# A minibinder against a transposase helix-turn-helix protein

The binder covers a patch of aromatic side chains, bordered by lysines, on the helices and nearby loops of a Chloroflexota protein annotated as a transposase with a putative helix-turn-helix domain.

Target sequence: MIRGYRGELDLNNAQKTRCRKHAGAARWAFNYGLRRKQEAYKAGQKTPTAIDLHREINALKPSEPWMREVSKCAFQEGLRDLDAAFKHFFRKCRLKKAGTWKGKCGYPRFKSRKKAIGGARFTGSIRVSPDAIQLPRLGLLRLKEHGYFPLNSKISSATIHEQAGRWFVSICVHEEAKDPSQPEVTSLALTLA

Starting binder, 63 residues: YDEDADIDVVVDAMASFAGIKDPEGFKAAMSEDKKEKARKFMKALEEGADLNTLLNLFGKLLR

In silico complex, binder last:
């Protein structure tokens, strides 16, 4: 079972700067991928995949010192967010034709720091204690509320994000479900159907 | 006609991207080639084509 937990971070100024750099890198990667896809459209070329784009970004890192200041997760997860935004856009188009959606399809838009500083998602090397969370390249970040996050569960992801000058971390935790009447029977039934 | 439902969806989808302020005027100006590309995109979408296929088909509409 996947559960979400959200806590506010207690950061010093150096830690806030590193968090902003990670959010900026994630935003940059999203915008880079969107621009590159639009350039490919105009040039009559195949659209670059997330794998292609990540390779392009890696090739830039030797000449761009700022890129080496952040976790690779920031770039990777920024590009994954772009793919998700396009999947959402296409899903809305399908629903609109079916008559079950009346709003806009929502073509992905460039992100702006003026609208939101944003955040960054981490998928590995995440550790939690009662009063802190440790993230790649960010180190140990103190939590304002102690003892809220589960300590002995597998953490699948952690996302830092800024809201109104305050920083938060949301974790996705994999917790074992001990309900014999439920999830695996349902999944097996769908597989057999 | 109901047969133009694909075109209506595509025009609405492009409006937010291209800043189209007159969707009906844009639809009226579409060539038959561009309308056929729109129908091909919507067919692929309904058939569950993968993300890269849909991106390439939609990109052809933007040219």
């Amino acid at each position: 079972m996947i559960r979400g937990y959200r806590g506010e971070l207690d950061l010093n100024n150096a830690q806030k700067t590193r968090c902003r750099k990670h959010a900026g890198a994630a935003r940059w990667a999203f915008n880079y991928g969107l621009r590159r896809k639009q350039e490919a459209y105009k040039a009559g070329q195949k659209t670059p995949t997330a794998i292609d784009l990540h390779r392009e970004i890696n090739a830039l890192k030797p000449s761009e010192p700022w890129m080496r200041e952040v976790s690779k997760c920031a770039f990777q997860e920024g590009l994954r967010d772009l793919d998700a935004a396009f999947k959402h856009f296409f899903r809305k188009c399908r629903l609109k034709k079916a008559g079950t959606w009346k709003g806009k399809c929502g073509y992905p838009r460039f992100k702006s720091r003026k609208k939101a500083i944003g955040g960054a998602r981490f998928t590995g090397s995440i550790r939690v204690s009662p009063d802190a969370i440790q993230l790649p390249r960010l180190g140990l970040l103190r939590l304002k509320e102690h003892g809220y996050f589960p300590l002995n569960s597998k953490i699948s992801s952690a996302t830092i994000h800024e809201q109104a000058g305050r920083w938060f971390v949301s974790i996705c935790v994999h917790e074992e479900a001990k309900d014999p009447s439920q999830p695996e029977v349902t999944s097996l039934a769908l597989t057999l159907a | 006609y109901d047969e133009d439902a694909d075109i209506d969806v595509v025009v609405d989808a492009m409006a937010s991207f291209a800043g189209i302020k007159d969707p009906e005027g844009f639809k009226a100006a579409m060539s038959e080639d561009k309308k056929e590309k729109a129908r091909k995109f919507m067919k692929a979408l309904e058939e569950g084509a993968d993300l890269n296929t849909l991106l390439n088909l939609f990109g052809k509409l933007l040219r």

All structures and outcomes here are computed from models of the interface, and none is measured. Each round makes an edit to the binder and compares it with the working design, the best so far.

## Helix 1 near target Lys97 and Tyr107

Round 1 makes Asp6Glu in helix 1, where the aspartate forms a salt bridge with target Lys97. Predicted affinity holds steady. Glu6 lies against the lysine without the bridge, and binder Arg63 loses touch with target Tyr41, so neither interaction seems essential.

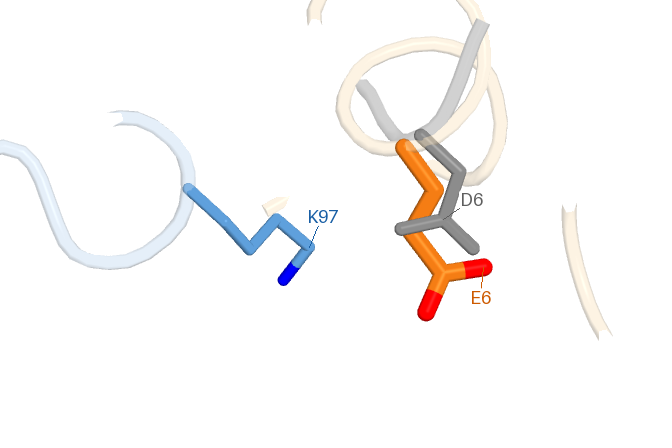
Asp6Glu beside target Lys97, with the old side chain gray, the new one orange and target residues blue. Dashes in these pictures mark polar contacts in a single prediction; the discussion ignores those that don't recur across predictions.

Round 2, Phe17Leu, replaces a helix 1 ring that rests on target Gln38 and Tyr107. The calculation has no real preference. Leucine reaches only Tyr107, which suggests that a smaller nonpolar group can stand in for phenylalanine.

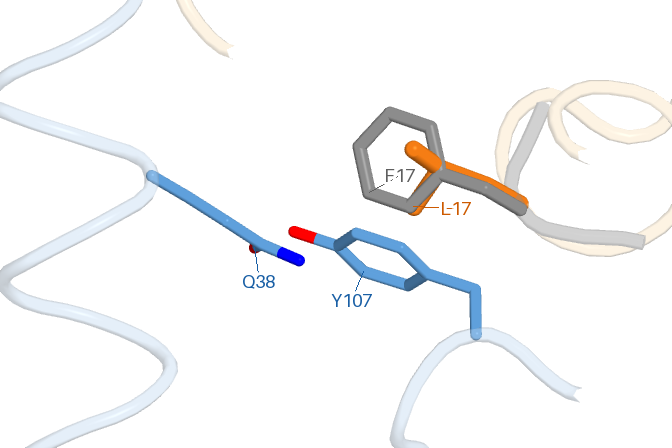
Phe17Leu with target Gln38 and Tyr107.

## Helix 3 at target Phe90

Binder Phe41, in helix 3, sits against target Phe90, and round 3 tests Phe41Gln. Predicted affinity falls sharply. Glutamine only grazes Phe90, and its polar amide is probably a poor fit for these nonpolar surroundings.

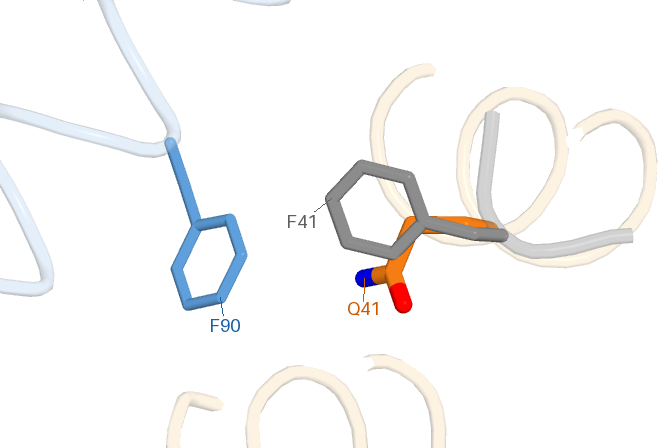
Phe41Gln with target Phe90.

Round 4 changes the same Phe90 partner with Phe41Tyr. This underperforms in silico, though less severely. The ring still meets Phe90, so the likely cost is the hydroxyl, another polar group with no apparent partner.

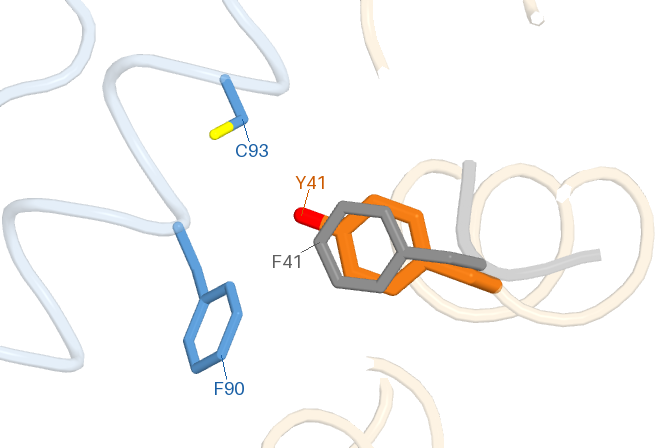
Phe41Tyr with target Phe90 and Cys93.

## Helices 4 and 1 around target Phe86 and Tyr41

Round 5 makes Leu55Glu in helix 4, where leucine touches target Thr47, Phe86 and Phe90. Predicted affinity rises, and the edit enters the working design. Glutamate keeps those neighbors and adds a salt bridge to target Lys37, while binder Ser16 picks up target Gly106. The new charge pair probably outweighs repulsion from nearby target Asp83.

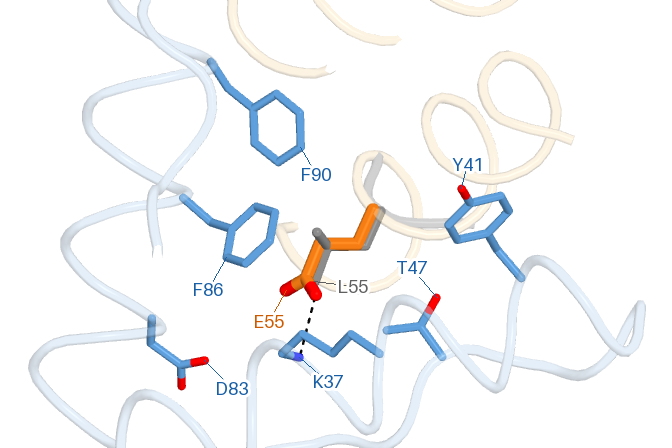
Leu55Glu among target Lys37, Thr47, Asp83, Phe86 and Phe90.

Round 6 returns to the ring lying on target Gln38 and Tyr107, with Phe17Tyr. The calculation favors it, and the working design now carries Leu55Glu + Phe17Tyr. Tyrosine retains both contacts and extends to target Tyr41. That added reach along a partly polar surface may explain the gain.

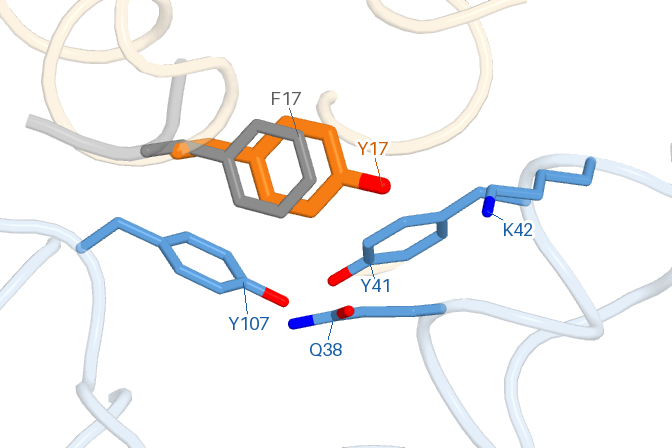
Phe17Tyr with target Gln38, Tyr41 and Tyr107.

Round 7 is Leu51Phe, at a helix 4 leucine nestled among target Asp83, Phe86, Lys87 and Phe90. It is computed to be strongly unfavorable. The ring has the same neighbors, but binder Glu55 loses Phe86 and binder Ser16 loses target Gly106. The extra bulk seems to disturb how the binder sits.

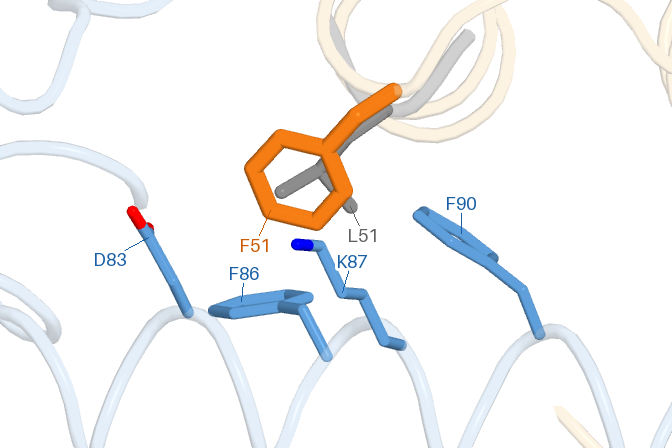
Leu51Phe among target Asp83, Phe86, Lys87 and Phe90.

## The rim of the site

In round 8, Asp12Glu lengthens a helix 1 residue that forms a salt bridge with target Lys96 and a hydrogen bond to the backbone of target Cys105. Predicted affinity barely moves. Both interactions survive, so either acid appears to serve. A new hydrogen bond from binder Ser16 to that same backbone brings no evident benefit.

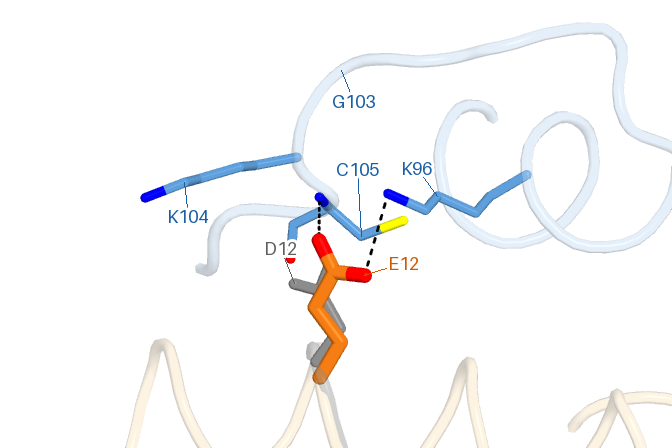
Asp12Glu with target Lys96 and Cys105.

Round 9 tries Ala5Val, early in helix 1, where alanine touches target Lys97. The two designs perform alike in silico. Valine keeps the contact, and binder Asp6 and Glu46 also lean on the lysine, but more packing around this flexible side chain apparently adds little.

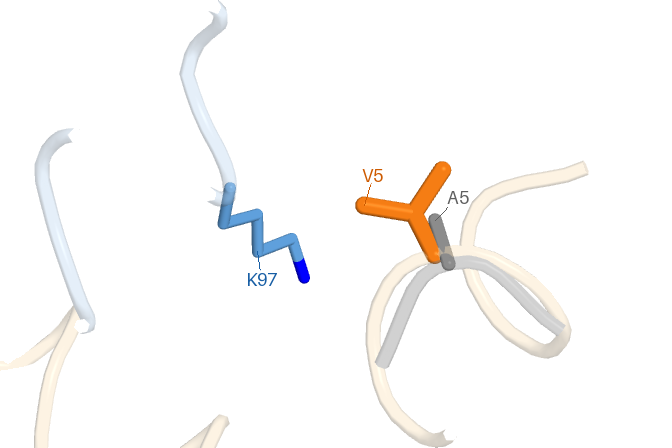
Ala5Val with target Lys97.

Binder Gly59 in helix 4 only brushes target Tyr41, and round 10 makes Gly59Phe. The calculation disfavors it. The ring meets target Lys37, Tyr41 and Phe86, but binder Tyr17 loses target Gln38, and binder Ala5 and Ser16 also give up contacts. Filling this space probably displaces existing packing.

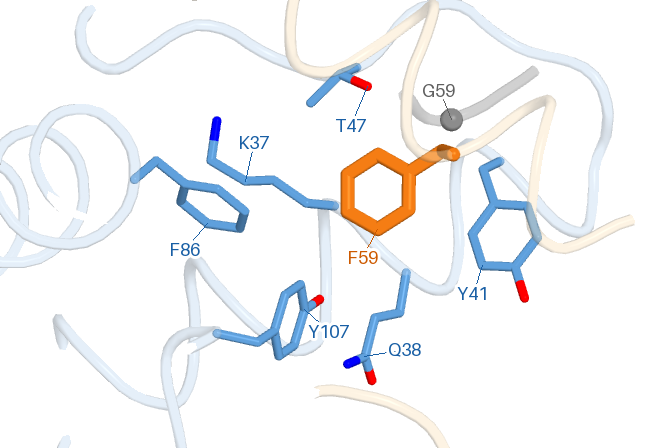
Gly59Phe with target Lys37, Gln38, Tyr41 and Phe86.

## Helix 3 from target Phe90 to Lys97

Round 11 revisits the phenylalanine facing target Phe90, with Phe41Met. Predicted affinity is essentially unchanged. Methionine makes as little contact with Phe90 as glutamine does, yet carries no penalty. Together, the variants suggest that staying nonpolar matters more here than ring contact.

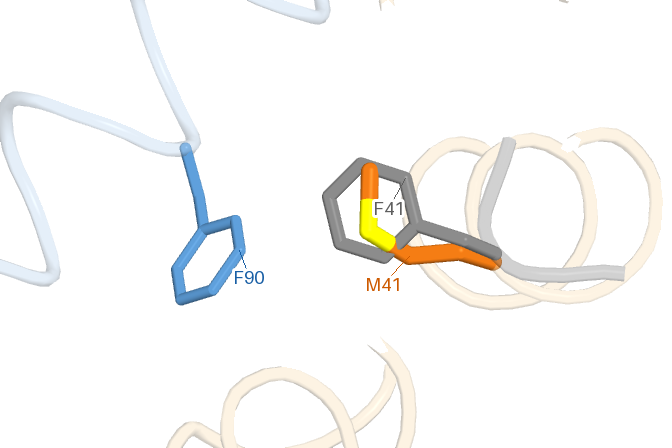
Phe41Met with target Phe90.

Next, round 12 applies Met42Leu to a side chain lying along target Lys97. It is computed to be neutral. Leucine keeps the contact, and either residue can plausibly cover the lysine's hydrocarbon stem.

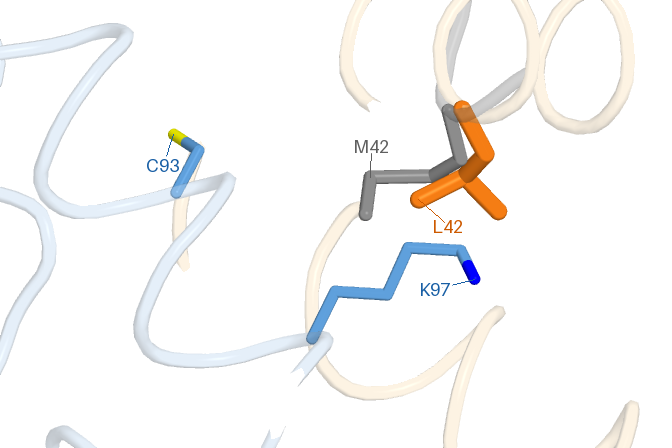
Met42Leu with target Cys93 and Lys97.

Round 13, Glu46Asp, shortens another salt-bridge partner of target Lys97. The calculation again finds little difference. Aspartate preserves the bridge, and the backbone of binder Leu45 gains a hydrogen bond to target Arg94. The lysine is probably mobile enough to meet either acid.

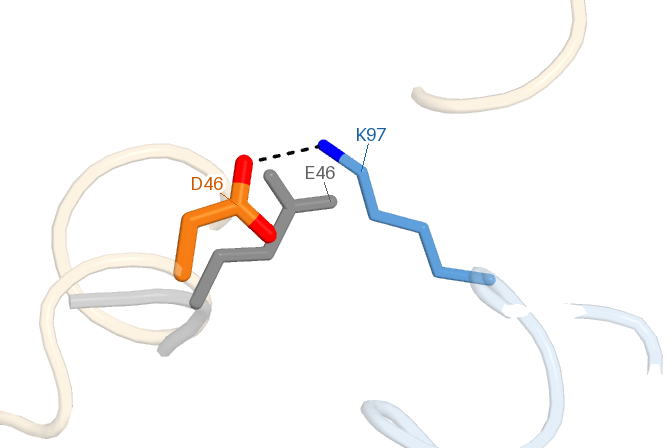
Glu46Asp with target Lys97.

## Around target Phe89, Tyr41 and Cys93

Round 14 makes Ala13Leu in helix 1, where the methyl group touches target Phe89. Predicted affinity drops steeply. Leucine contacts target Cys93 and Cys105 instead, and binder Val9 loses target Cys93 and Lys96. The space seems too tight for the larger side chain.

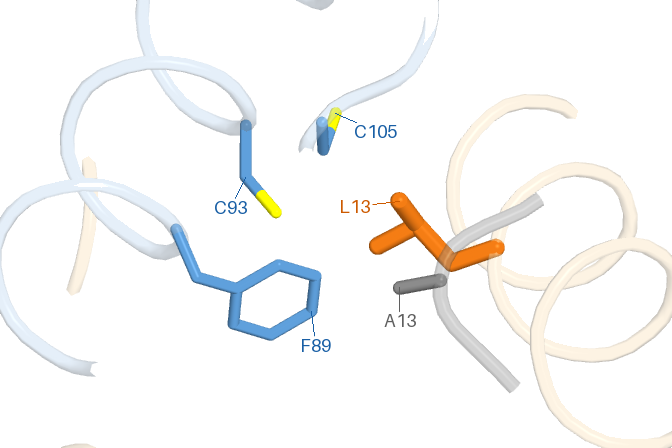
Ala13Leu with target Phe89, Cys93 and Cys105.

Round 15 replaces the same methyl beside target Phe89, using Ala13Tyr. It too underperforms badly in silico. Tyrosine reaches target Phe89 and Tyr107, but binder Asp12 loses its hydrogen bond to target Cys105, and binder Ser16 leaves target Gly106. Both substitutions suggest that bulk here unseats neighboring residues of helix 1.

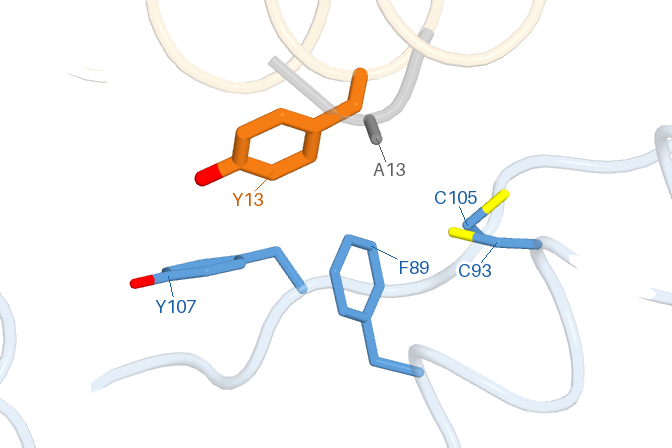
Ala13Tyr with target Phe89, Cys105 and Tyr107.

Near the end of helix 4, Leu62 rests on target Tyr41, and round 16 tests Leu62Phe. Predicted affinity stays level. The ring only skims the tyrosine, while binder Ala13 gains target Cys105. This peripheral position probably contributes little.

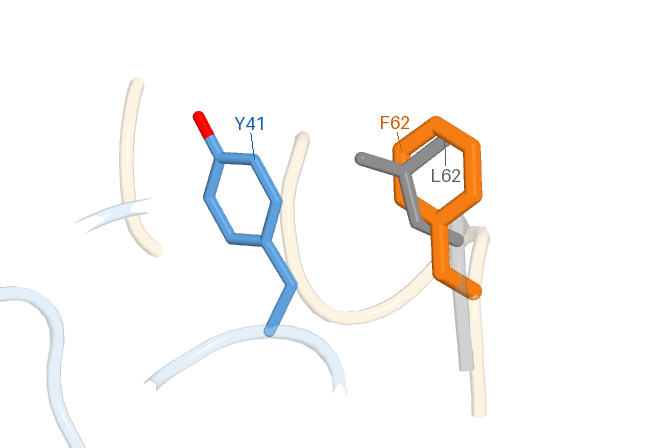
Leu62Phe with target Tyr41.

Round 17 introduces Leu45Tyr in helix 3, where leucine fits against target Phe90, Cys93 and Arg94. The calculation strongly disfavors it. Tyrosine keeps Phe90 and Arg94 but misses Cys93, so a long, flat ring with a polar tip likely matches this recess poorly.

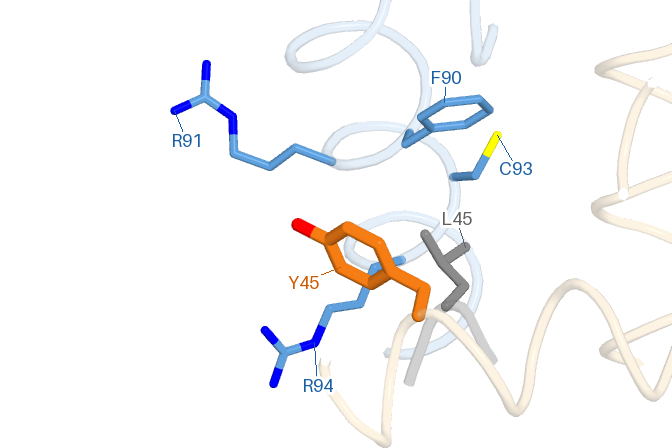
Leu45Tyr with target Phe90, Cys93 and Arg94.

Round 18 makes Val9Arg in helix 1, where valine contacts target Cys93, Lys96 and Lys97. Predicted affinity falls a long way. Arginine hydrogen bonds to the backbone of both lysines but loses Cys93, and binder Asp12 and Ser16 lose their contacts with target Cys105 and Gly106. Its size and its positive charge among lysines may both contribute.

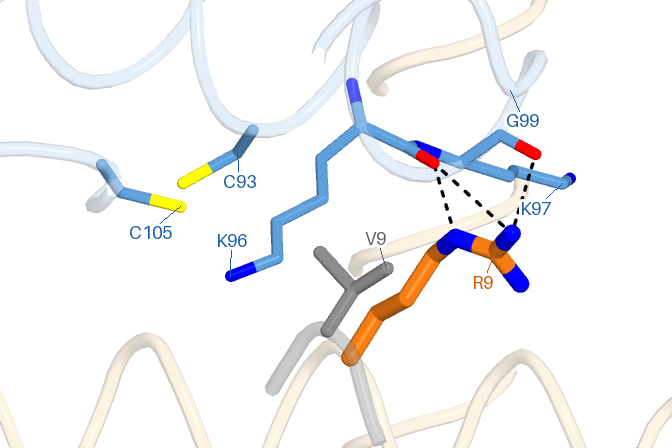
Val9Arg with target Cys93, Lys96, Lys97 and Cys105.

## The resulting interface

The best design overall is Leu55Glu + Phe17Tyr. It outperforms the starting binder in silico, and its interface is predicted with confidence.

Final binder: YDEDADIDVVVDAMASYAGIKDPEGFKAAMSEDKKEKARKFMKALEEGADLNTLENLFGKLLR

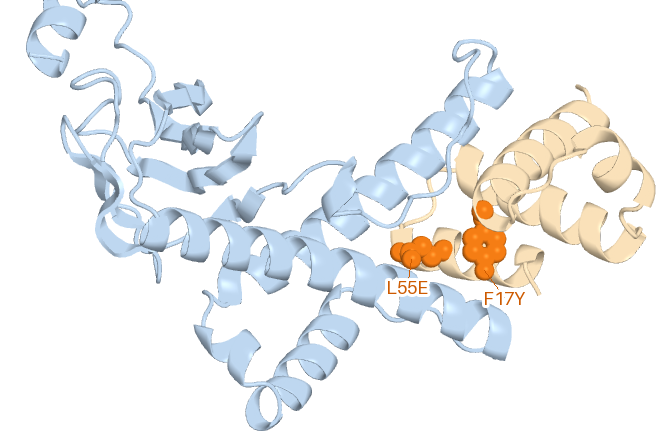
The final complex, with the target pale blue, the binder pale orange and the side chains changed from the start as orange spheres.

## What this target wants from a binder

The predictions favor a close-fitting nonpolar center over target Phe86, Phe89, Phe90 and Cys93. On the binder, that means compact Val9, small Ala13, leucines at 45 and 51, and phenylalanine or methionine at 41. Binder Leu54 and Phe58 also cover this patch, and Ser16 and Asn56 hydrogen bond to target loops, but these positions are untested.

At the edge, the predictions favor glutamate at binder position 55, paired with target Lys37, and tyrosine at 17, spanning target Gln38, Tyr41 and Tyr107. Either acid serves at binder positions 6, 12 and 46 near target Lys96 and Lys97, and the nonpolar swaps tried at 5, 42 and 62 make little computed difference.

The calculations argue against polar groups at binder position 41, arginine at 9, larger side chains at 13, and the aromatic rings tried at 45, 51 and 59, where added bulk tends to cost contacts the binder already has.